# Reshaping a nanobody against a YgiT-type zinc finger protein

The surface covered by the nanobody ran from a loop near the target's N-terminus, across several strands, and along a helix where hydrophobic side chains lay among charged ones. The target was a bacterial YgiT-type zinc finger domain-containing protein. Nothing was measured at the bench: every structure and outcome here came from computational prediction.

Target sequence: MKCLYCDGQMERKLSTYTINRKGFHLYLEEIPAYVCTRCGEKAYDEDEVESIQNMIKKLEEDISKVRATI

Starting nanobody: QVQLVESGGGLVQAGGSLRLSCAVSGRTDSIYEMGWFRQAPGKEREFVATIRWSDGRTLYADSVKGRFTISRDTAKNMVFLQMNSLKIEDTALYYCAVVELDGGFYFRSPRLYDYWGQGTQVTVSS

Numbering is sequential along each chain and follows no antibody scheme. Each round's mutations were made in the binder, starting from the running best.

## Round 1: Tyr106 to leucine

Leucine in place of Tyr106 had essentially no effect on predicted binding. This CDR3 tyrosine had rested against target Tyr44 and Asp45. Leucine kept both and reached target Met1 and Ala43, although binder Arg52 lost its hydrogen bond to target Tyr5. The aromatic ring seemed dispensable, and the starting design remained the running best.

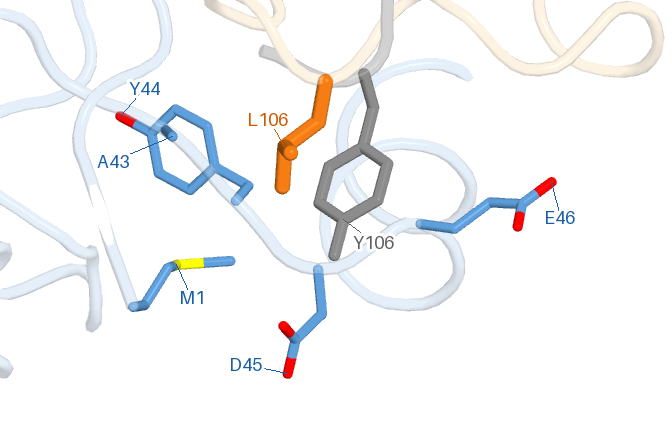
Leucine (orange) in place of Tyr106 (gray), with target Met1, Ala43, Tyr44 and Asp45 in blue. Throughout, dashed lines are the polar contacts of just the one model drawn; the text follows the consensus of the predictions, so the two can differ.

## Round 2: Arg52 to phenylalanine, Arg111 to tyrosine

With phenylalanine in place of Arg52 and tyrosine in place of Arg111, the modelled binder appeared to bind far less tightly. Arg52 in CDR2 had paired with target Glu41, and Arg111 in CDR3 with target Glu46, Asp47 and Glu50. Neutral rings cannot replace salt bridges, a plausible explanation, but the variant could not be placed reliably. It was dropped.

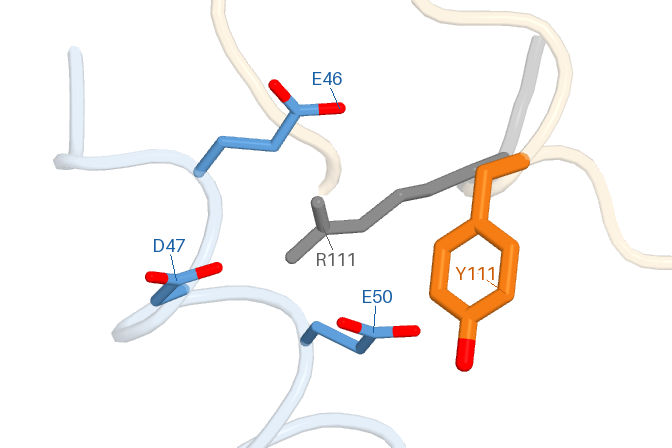
Tyrosine in place of Arg111, overlaid on the earlier pose beside target Glu46, Asp47 and Glu50.

## Round 3: Val99 to leucine, Tyr106 to aspartate, Phe107 to asparagine

My read on leucine in place of Val99, aspartate in place of Tyr106 and asparagine in place of Phe107 was a gain in predicted affinity. Within CDR3, Asn107 hydrogen-bonded to target Tyr5, where phenylalanine had found no stable partner. Leu99 made no lasting contact, and Asp106 gave up the packing against target Tyr44 and Asp45. The new hydrogen bond may have helped, but no mutation was tested alone. All three were carried forward.

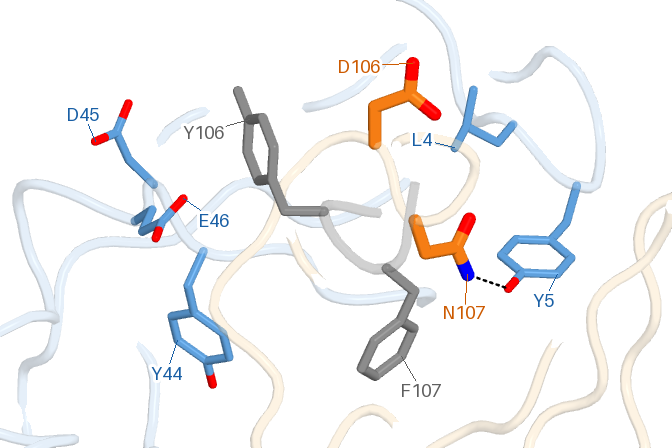
Aspartate in place of Tyr106 and asparagine in place of Phe107, with target Leu4, Tyr5, Tyr44 and Asp45.

## Round 4: Arg27 to tryptophan, Gly103 to glutamine

The predicted effect of tryptophan in place of Arg27 and glutamine in place of Gly103 was much weaker binding. Arg27 in CDR1 had formed a salt bridge with target Glu60, while Gly103 in CDR3 skimmed target Tyr44 and the helix. Lost charge or crowding could have been responsible, but no trustworthy pose emerged. Neither mutation was kept.

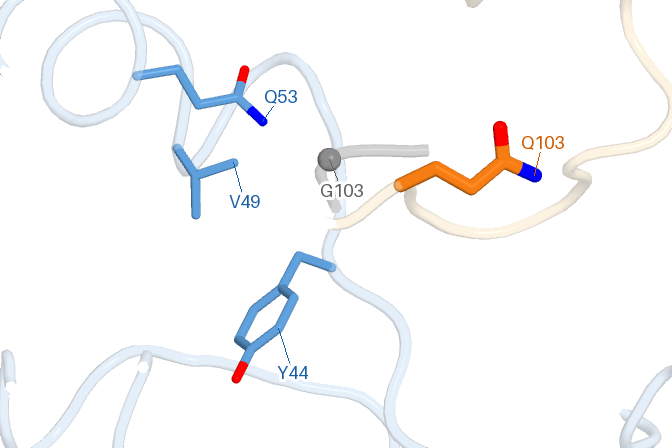
Glutamine in place of Gly103, overlaid on the earlier pose beside target Tyr44, Val49 and Gln53.

## Round 5: Ser30 to tryptophan, Arg111 to asparagine

With tryptophan in place of Ser30 and asparagine in place of Arg111, computed affinity fell. The CDR1 tryptophan extended serine's contact with target Arg21 to neighbouring Asn20 and Lys22, but the short, neutral Asn111 lost the salt bridge to target Glu46. Binder Arg27 also parted from target Glu60. Extra packing apparently did not compensate, and the pair was discarded.

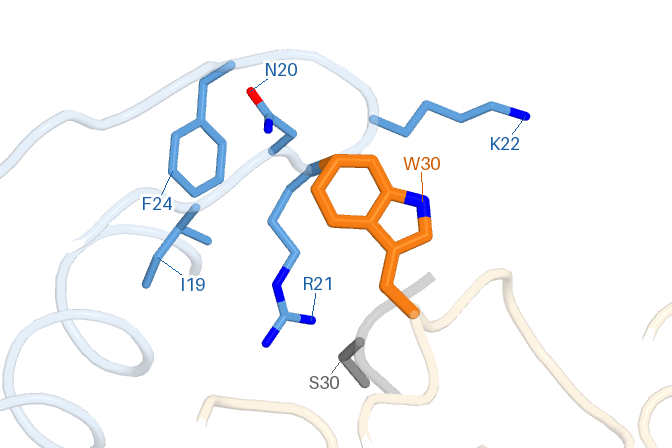
Tryptophan in place of Ser30, with target Asn20, Arg21 and Lys22.

## Round 6: Leu101 to serine, Asn107 to leucine

Serine in place of Leu101, with leucine in place of Asn107, weakened predicted binding. Leu101 in CDR3 had lain against target Gln53, Ile56 and Lys57; serine left that helix to hydrogen-bond with target Tyr17. Leu107 still touched target Tyr5, but its side chain could not hydrogen-bond. Either loss could have mattered, and the running best stood.

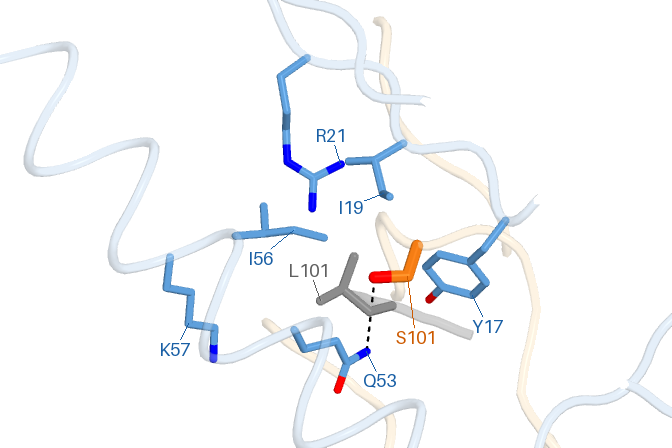
Serine in place of Leu101, with target Tyr17, Gln53, Ile56 and Lys57.

## Round 7: Arg108 to proline

With proline in place of Arg108, the modelled binder appeared to bind less tightly. The arginine had only grazed target Leu4, so little direct contact was lost, but neighbouring Asn107 lost its hydrogen bond to target Tyr5. I suspect proline's constrained backbone disturbed CDR3. Arginine stayed.

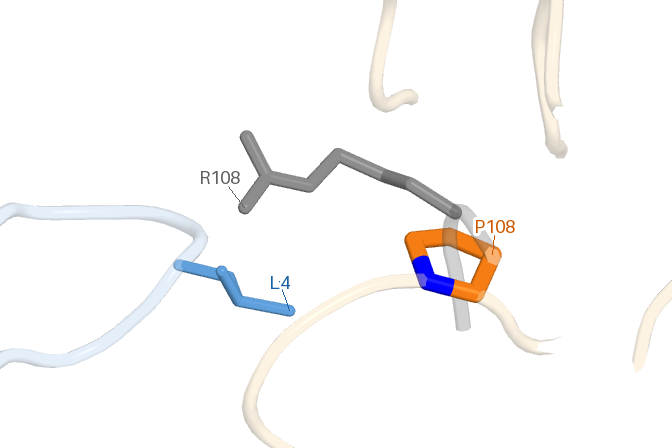
Proline in place of Arg108, with target Leu4.

## Round 8: Asp106 to glutamate, Asp114 to tyrosine

I read glutamate in place of Asp106 and tyrosine in place of Asp114 as a loss in predicted affinity. Either acid at 106 merely brushed target Leu4. The clearer change was late in CDR3, where Tyr114 leaned on target Lys57 without aspartate's salt bridge. That seemed the likelier cost, though binder Asn107 also lost its hydrogen bond. Neither was retained.

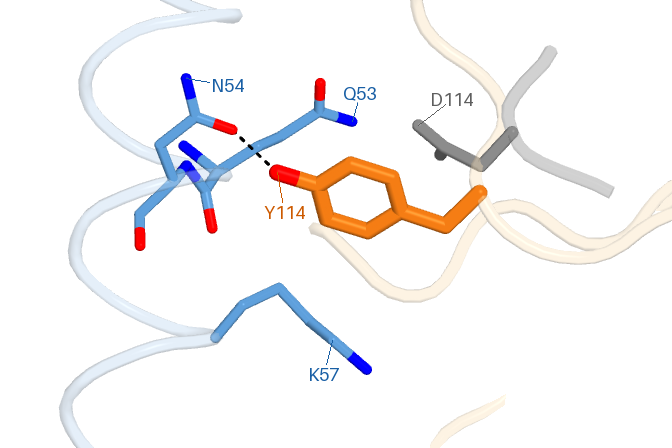
Tyrosine in place of Asp114, with target Gln53, Asn54 and Lys57.

## Round 9: Gly104 to phenylalanine, Leu112 to methionine

The expected effect of phenylalanine in place of Gly104 and methionine in place of Leu112, both in CDR3, was weaker binding. Despite its bulk, the ring only skirted target Tyr17, Ala43 and Tyr44. Methionine traded packing on target Glu46 for Val49 and gained a backbone hydrogen bond to target Gln53, while binder Leu101 slipped off target Ile56. The loop may have fitted less well, and both were dropped.

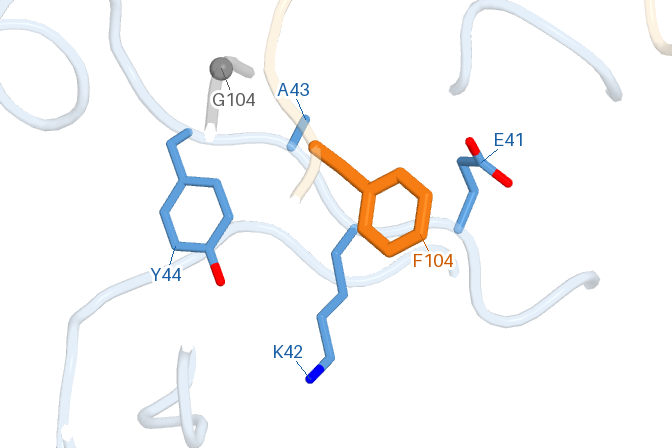
Phenylalanine in place of Gly104 near target Ala43 and Tyr44, with the old binder overlaid on the new pose.

## Round 10: Ser30 to tyrosine, Leu101 to isoleucine, Gly103 to serine

With tyrosine in place of Ser30, isoleucine in place of Leu101 and serine in place of Gly103, predicted affinity fell. Tyr30 gained a hydrogen bond to the backbone of target Lys22 as binder Asp29 lost its own. Ile101 exchanged target Lys57 for Ile19, and Ser103 remained marginal. These trades offered no clear explanation, and the running best stood.

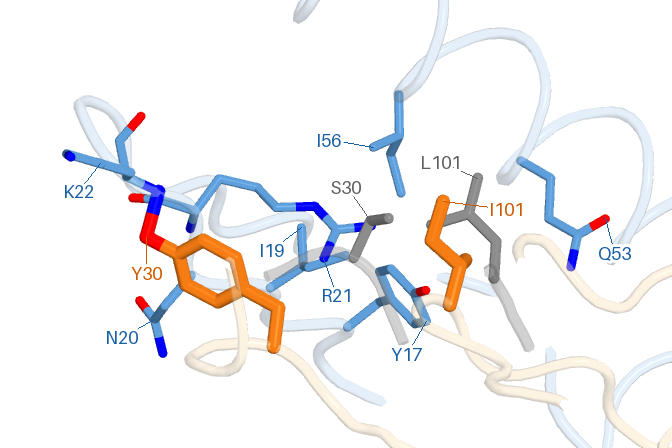
Isoleucine in place of Leu101 and tyrosine in place of Ser30, with target Ile19, Arg21, Lys22 and Ile56.

## Round 11: Asp102 to leucine, Gly104 to valine

Leucine in place of Asp102, with valine in place of Gly104, greatly improved predicted binding. Asp102 in CDR3 had touched target Tyr44 and made backbone hydrogen bonds, but no salt bridge. Leucine nestled among target Tyr17, Tyr44, Val49 and Ile52, a hydrophobic patch presumably ill suited to a carboxylate. Valine settled against target Glu46 and Val49, whereas glycine had hardly made contact. Both joined the running best.

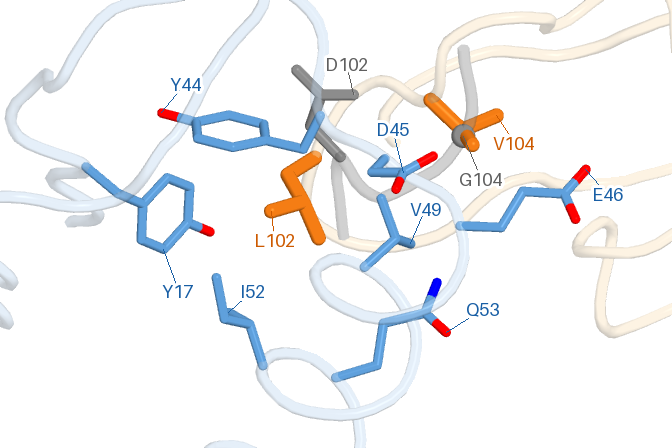
Leucine in place of Asp102 and valine in place of Gly104, with target Tyr17, Tyr44, Glu46, Val49 and Ile52.

## Round 12: Ser30 to asparagine, Arg108 to proline

With asparagine in place of Ser30 and proline in place of Arg108, the modelled binder appeared to bind far less tightly. Asparagine preserved the hydrogen bond to target Arg21. Proline lost the packing that arginine now made on target Leu4; binder Phe105 also left that residue, and Asn107 again lost its bond to target Tyr5. The pair was discarded.

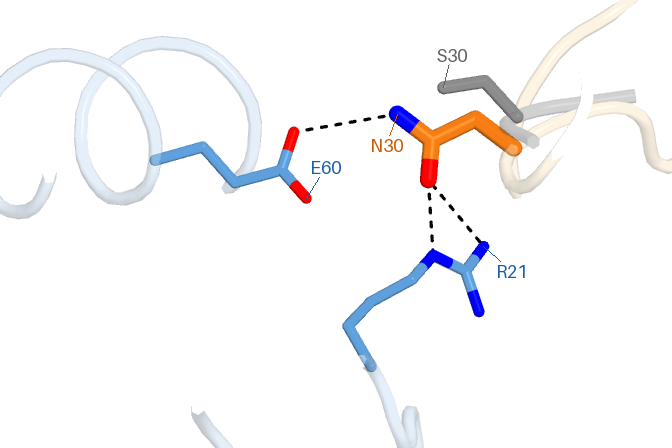
Asparagine in place of Ser30, with target Arg21 and Glu60.

## Round 13: Ser30 to asparagine

My read on asparagine in place of Ser30 alone was no real difference in predicted affinity. Both small polar side chains hydrogen-bonded to target Arg21, which pointed to proline as the previous round's problem. Serine stayed.

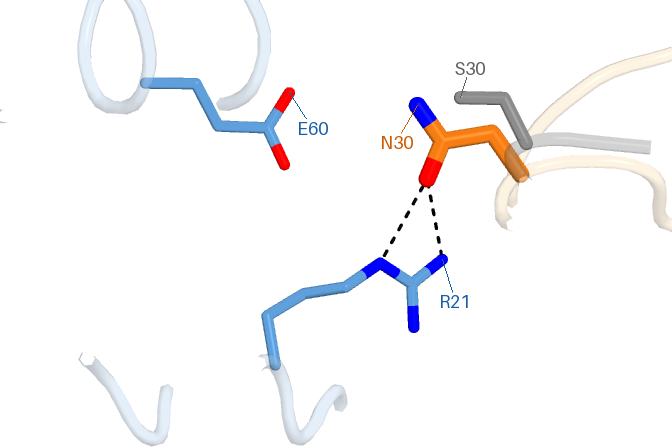
Asparagine in place of Ser30, beside target Arg21 and Glu60.

## Round 14: Val104 to glycine

The computed effect of glycine back in place of Val104 was weaker binding. Without a side chain, the packing against target Glu46 and Val49 dwindled to glancing contacts nearby. This reversion indicated that valine contributed in its own right, probably by covering that part of the helix, and valine was retained.

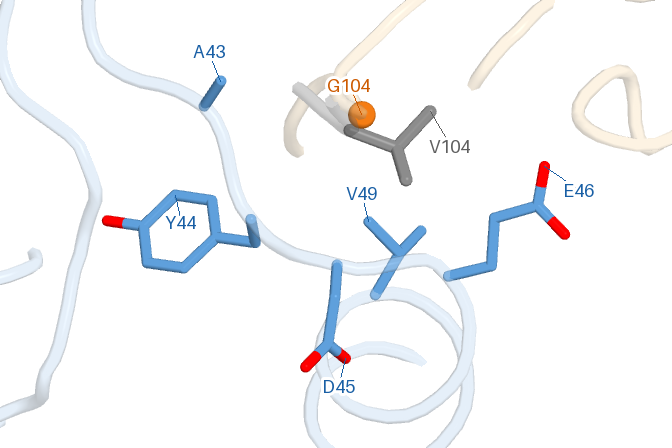
Glycine in place of Val104, with target Ala43, Tyr44, Glu46 and Val49.

## Round 15: Leu102 to aspartate

With aspartate back in place of Leu102, predicted affinity fell sharply. Aspartate held on to target Tyr17 but lost target Tyr44, Val49 and Ile52, and CDR1 lost polar contacts with target Arg21. Leucine therefore looked like the larger contributor in round 11, and it stayed.

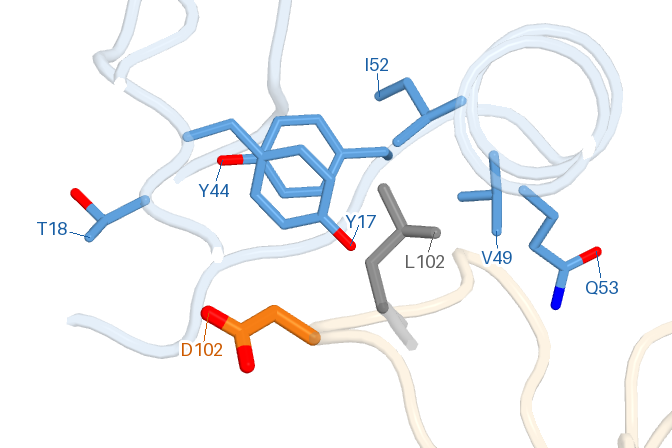
Aspartate in place of Leu102, with target Tyr17, Tyr44, Val49 and Ile52.

## Round 16: Leu101 to phenylalanine

Phenylalanine in place of Leu101 improved predicted binding. It preserved leucine's backbone hydrogen bond to target Tyr17 and packing against target Ile19, Gln53 and Ile56, while also reaching target Arg21 and Lys57. The broader ring probably spanned strand and helix more fully, and long basic side chains offer good surfaces for aromatic packing. It was carried forward.

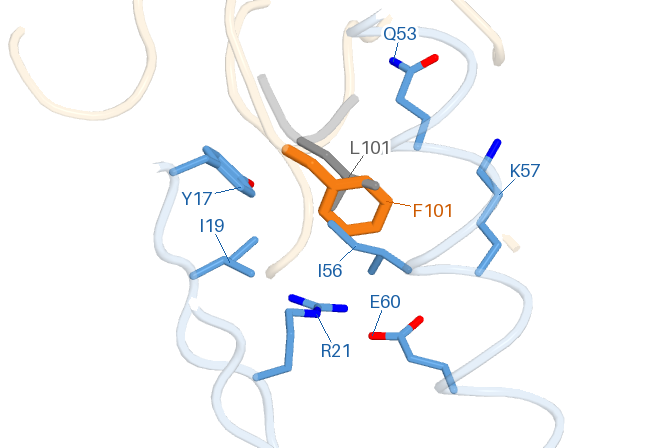
Phenylalanine in place of Leu101, with target Ile19, Arg21, Gln53, Ile56 and Lys57.

## Round 17: Arg57 to tyrosine, Leu59 to isoleucine

With tyrosine in place of Arg57 and isoleucine in place of Leu59, the modelled binder appeared to bind much less tightly. In CDR2, Tyr57 gained a hydrogen bond to the backbone of target Leu4 but forfeited the salt bridge to target Glu41. Ile59 kept target Leu4 and lost Tyr5, and CDR3 also lost contacts with that loop. The mutations' effects could not be separated, and neither was kept.

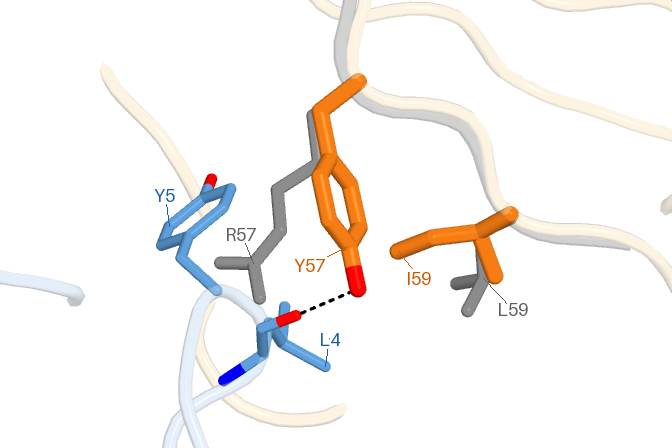
Tyrosine in place of Arg57 and isoleucine in place of Leu59 near target Leu4 and Tyr5, with the old binder overlaid on the new pose.

## What this target wants from a binder

The best design came from round 16 and was predicted to be far better than the start. Its new residues were Leu99, Phe101, Leu102, Val104, Asp106 and Asn107, all in CDR3.

Final nanobody: QVQLVESGGGLVQAGGSLRLSCAVSGRTDSIYEMGWFRQAPGKEREFVATIRWSDGRTLYADSVKGRFTISRDTAKNMVFLQMNSLKIEDTALYYCAVLEFLGVFDNRSPRLYDYWGQGTQVTVSS

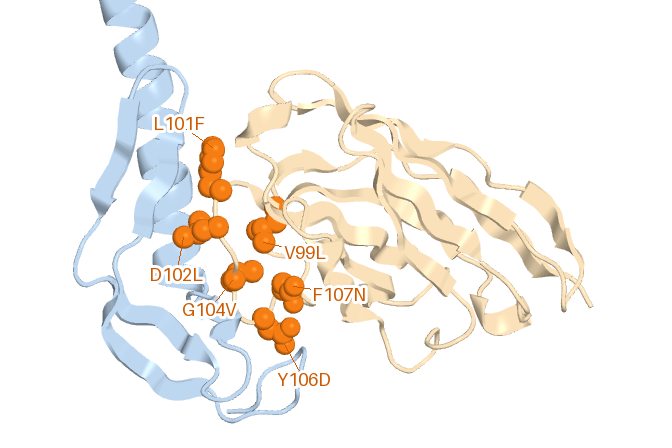
The final complex, with the target pale blue, the binder pale orange and the mutated side chains as orange spheres.

The predictions favored a hydrophobic centre in CDR3: an aromatic ring at 101 between target Ile19 and the helix, leucine at 102 in the patch around target Tyr44 and Ile52, and a compact valine at 104 against target Val49. Binder Gly103 and Phe105 secured this stretch through backbone hydrogen bonds with target Tyr44.

Around that centre, they favored complementary charges: binder Arg52 and Arg57 for target Glu41, Arg111 for target Glu46 and Glu50, Arg27 for target Glu60, and Asp114 for target Lys57. Binder Leu59 and a hydrogen-bonding Asn107 held the target's N-terminal loop. These preferences are less certain because they came from combined mutations.

Asparagine at binder position 30 and leucine at 106 were tolerated. The predictions argued against aspartate at 102, glycine at 104, proline at 108, and trading salt bridges for neutral side chains.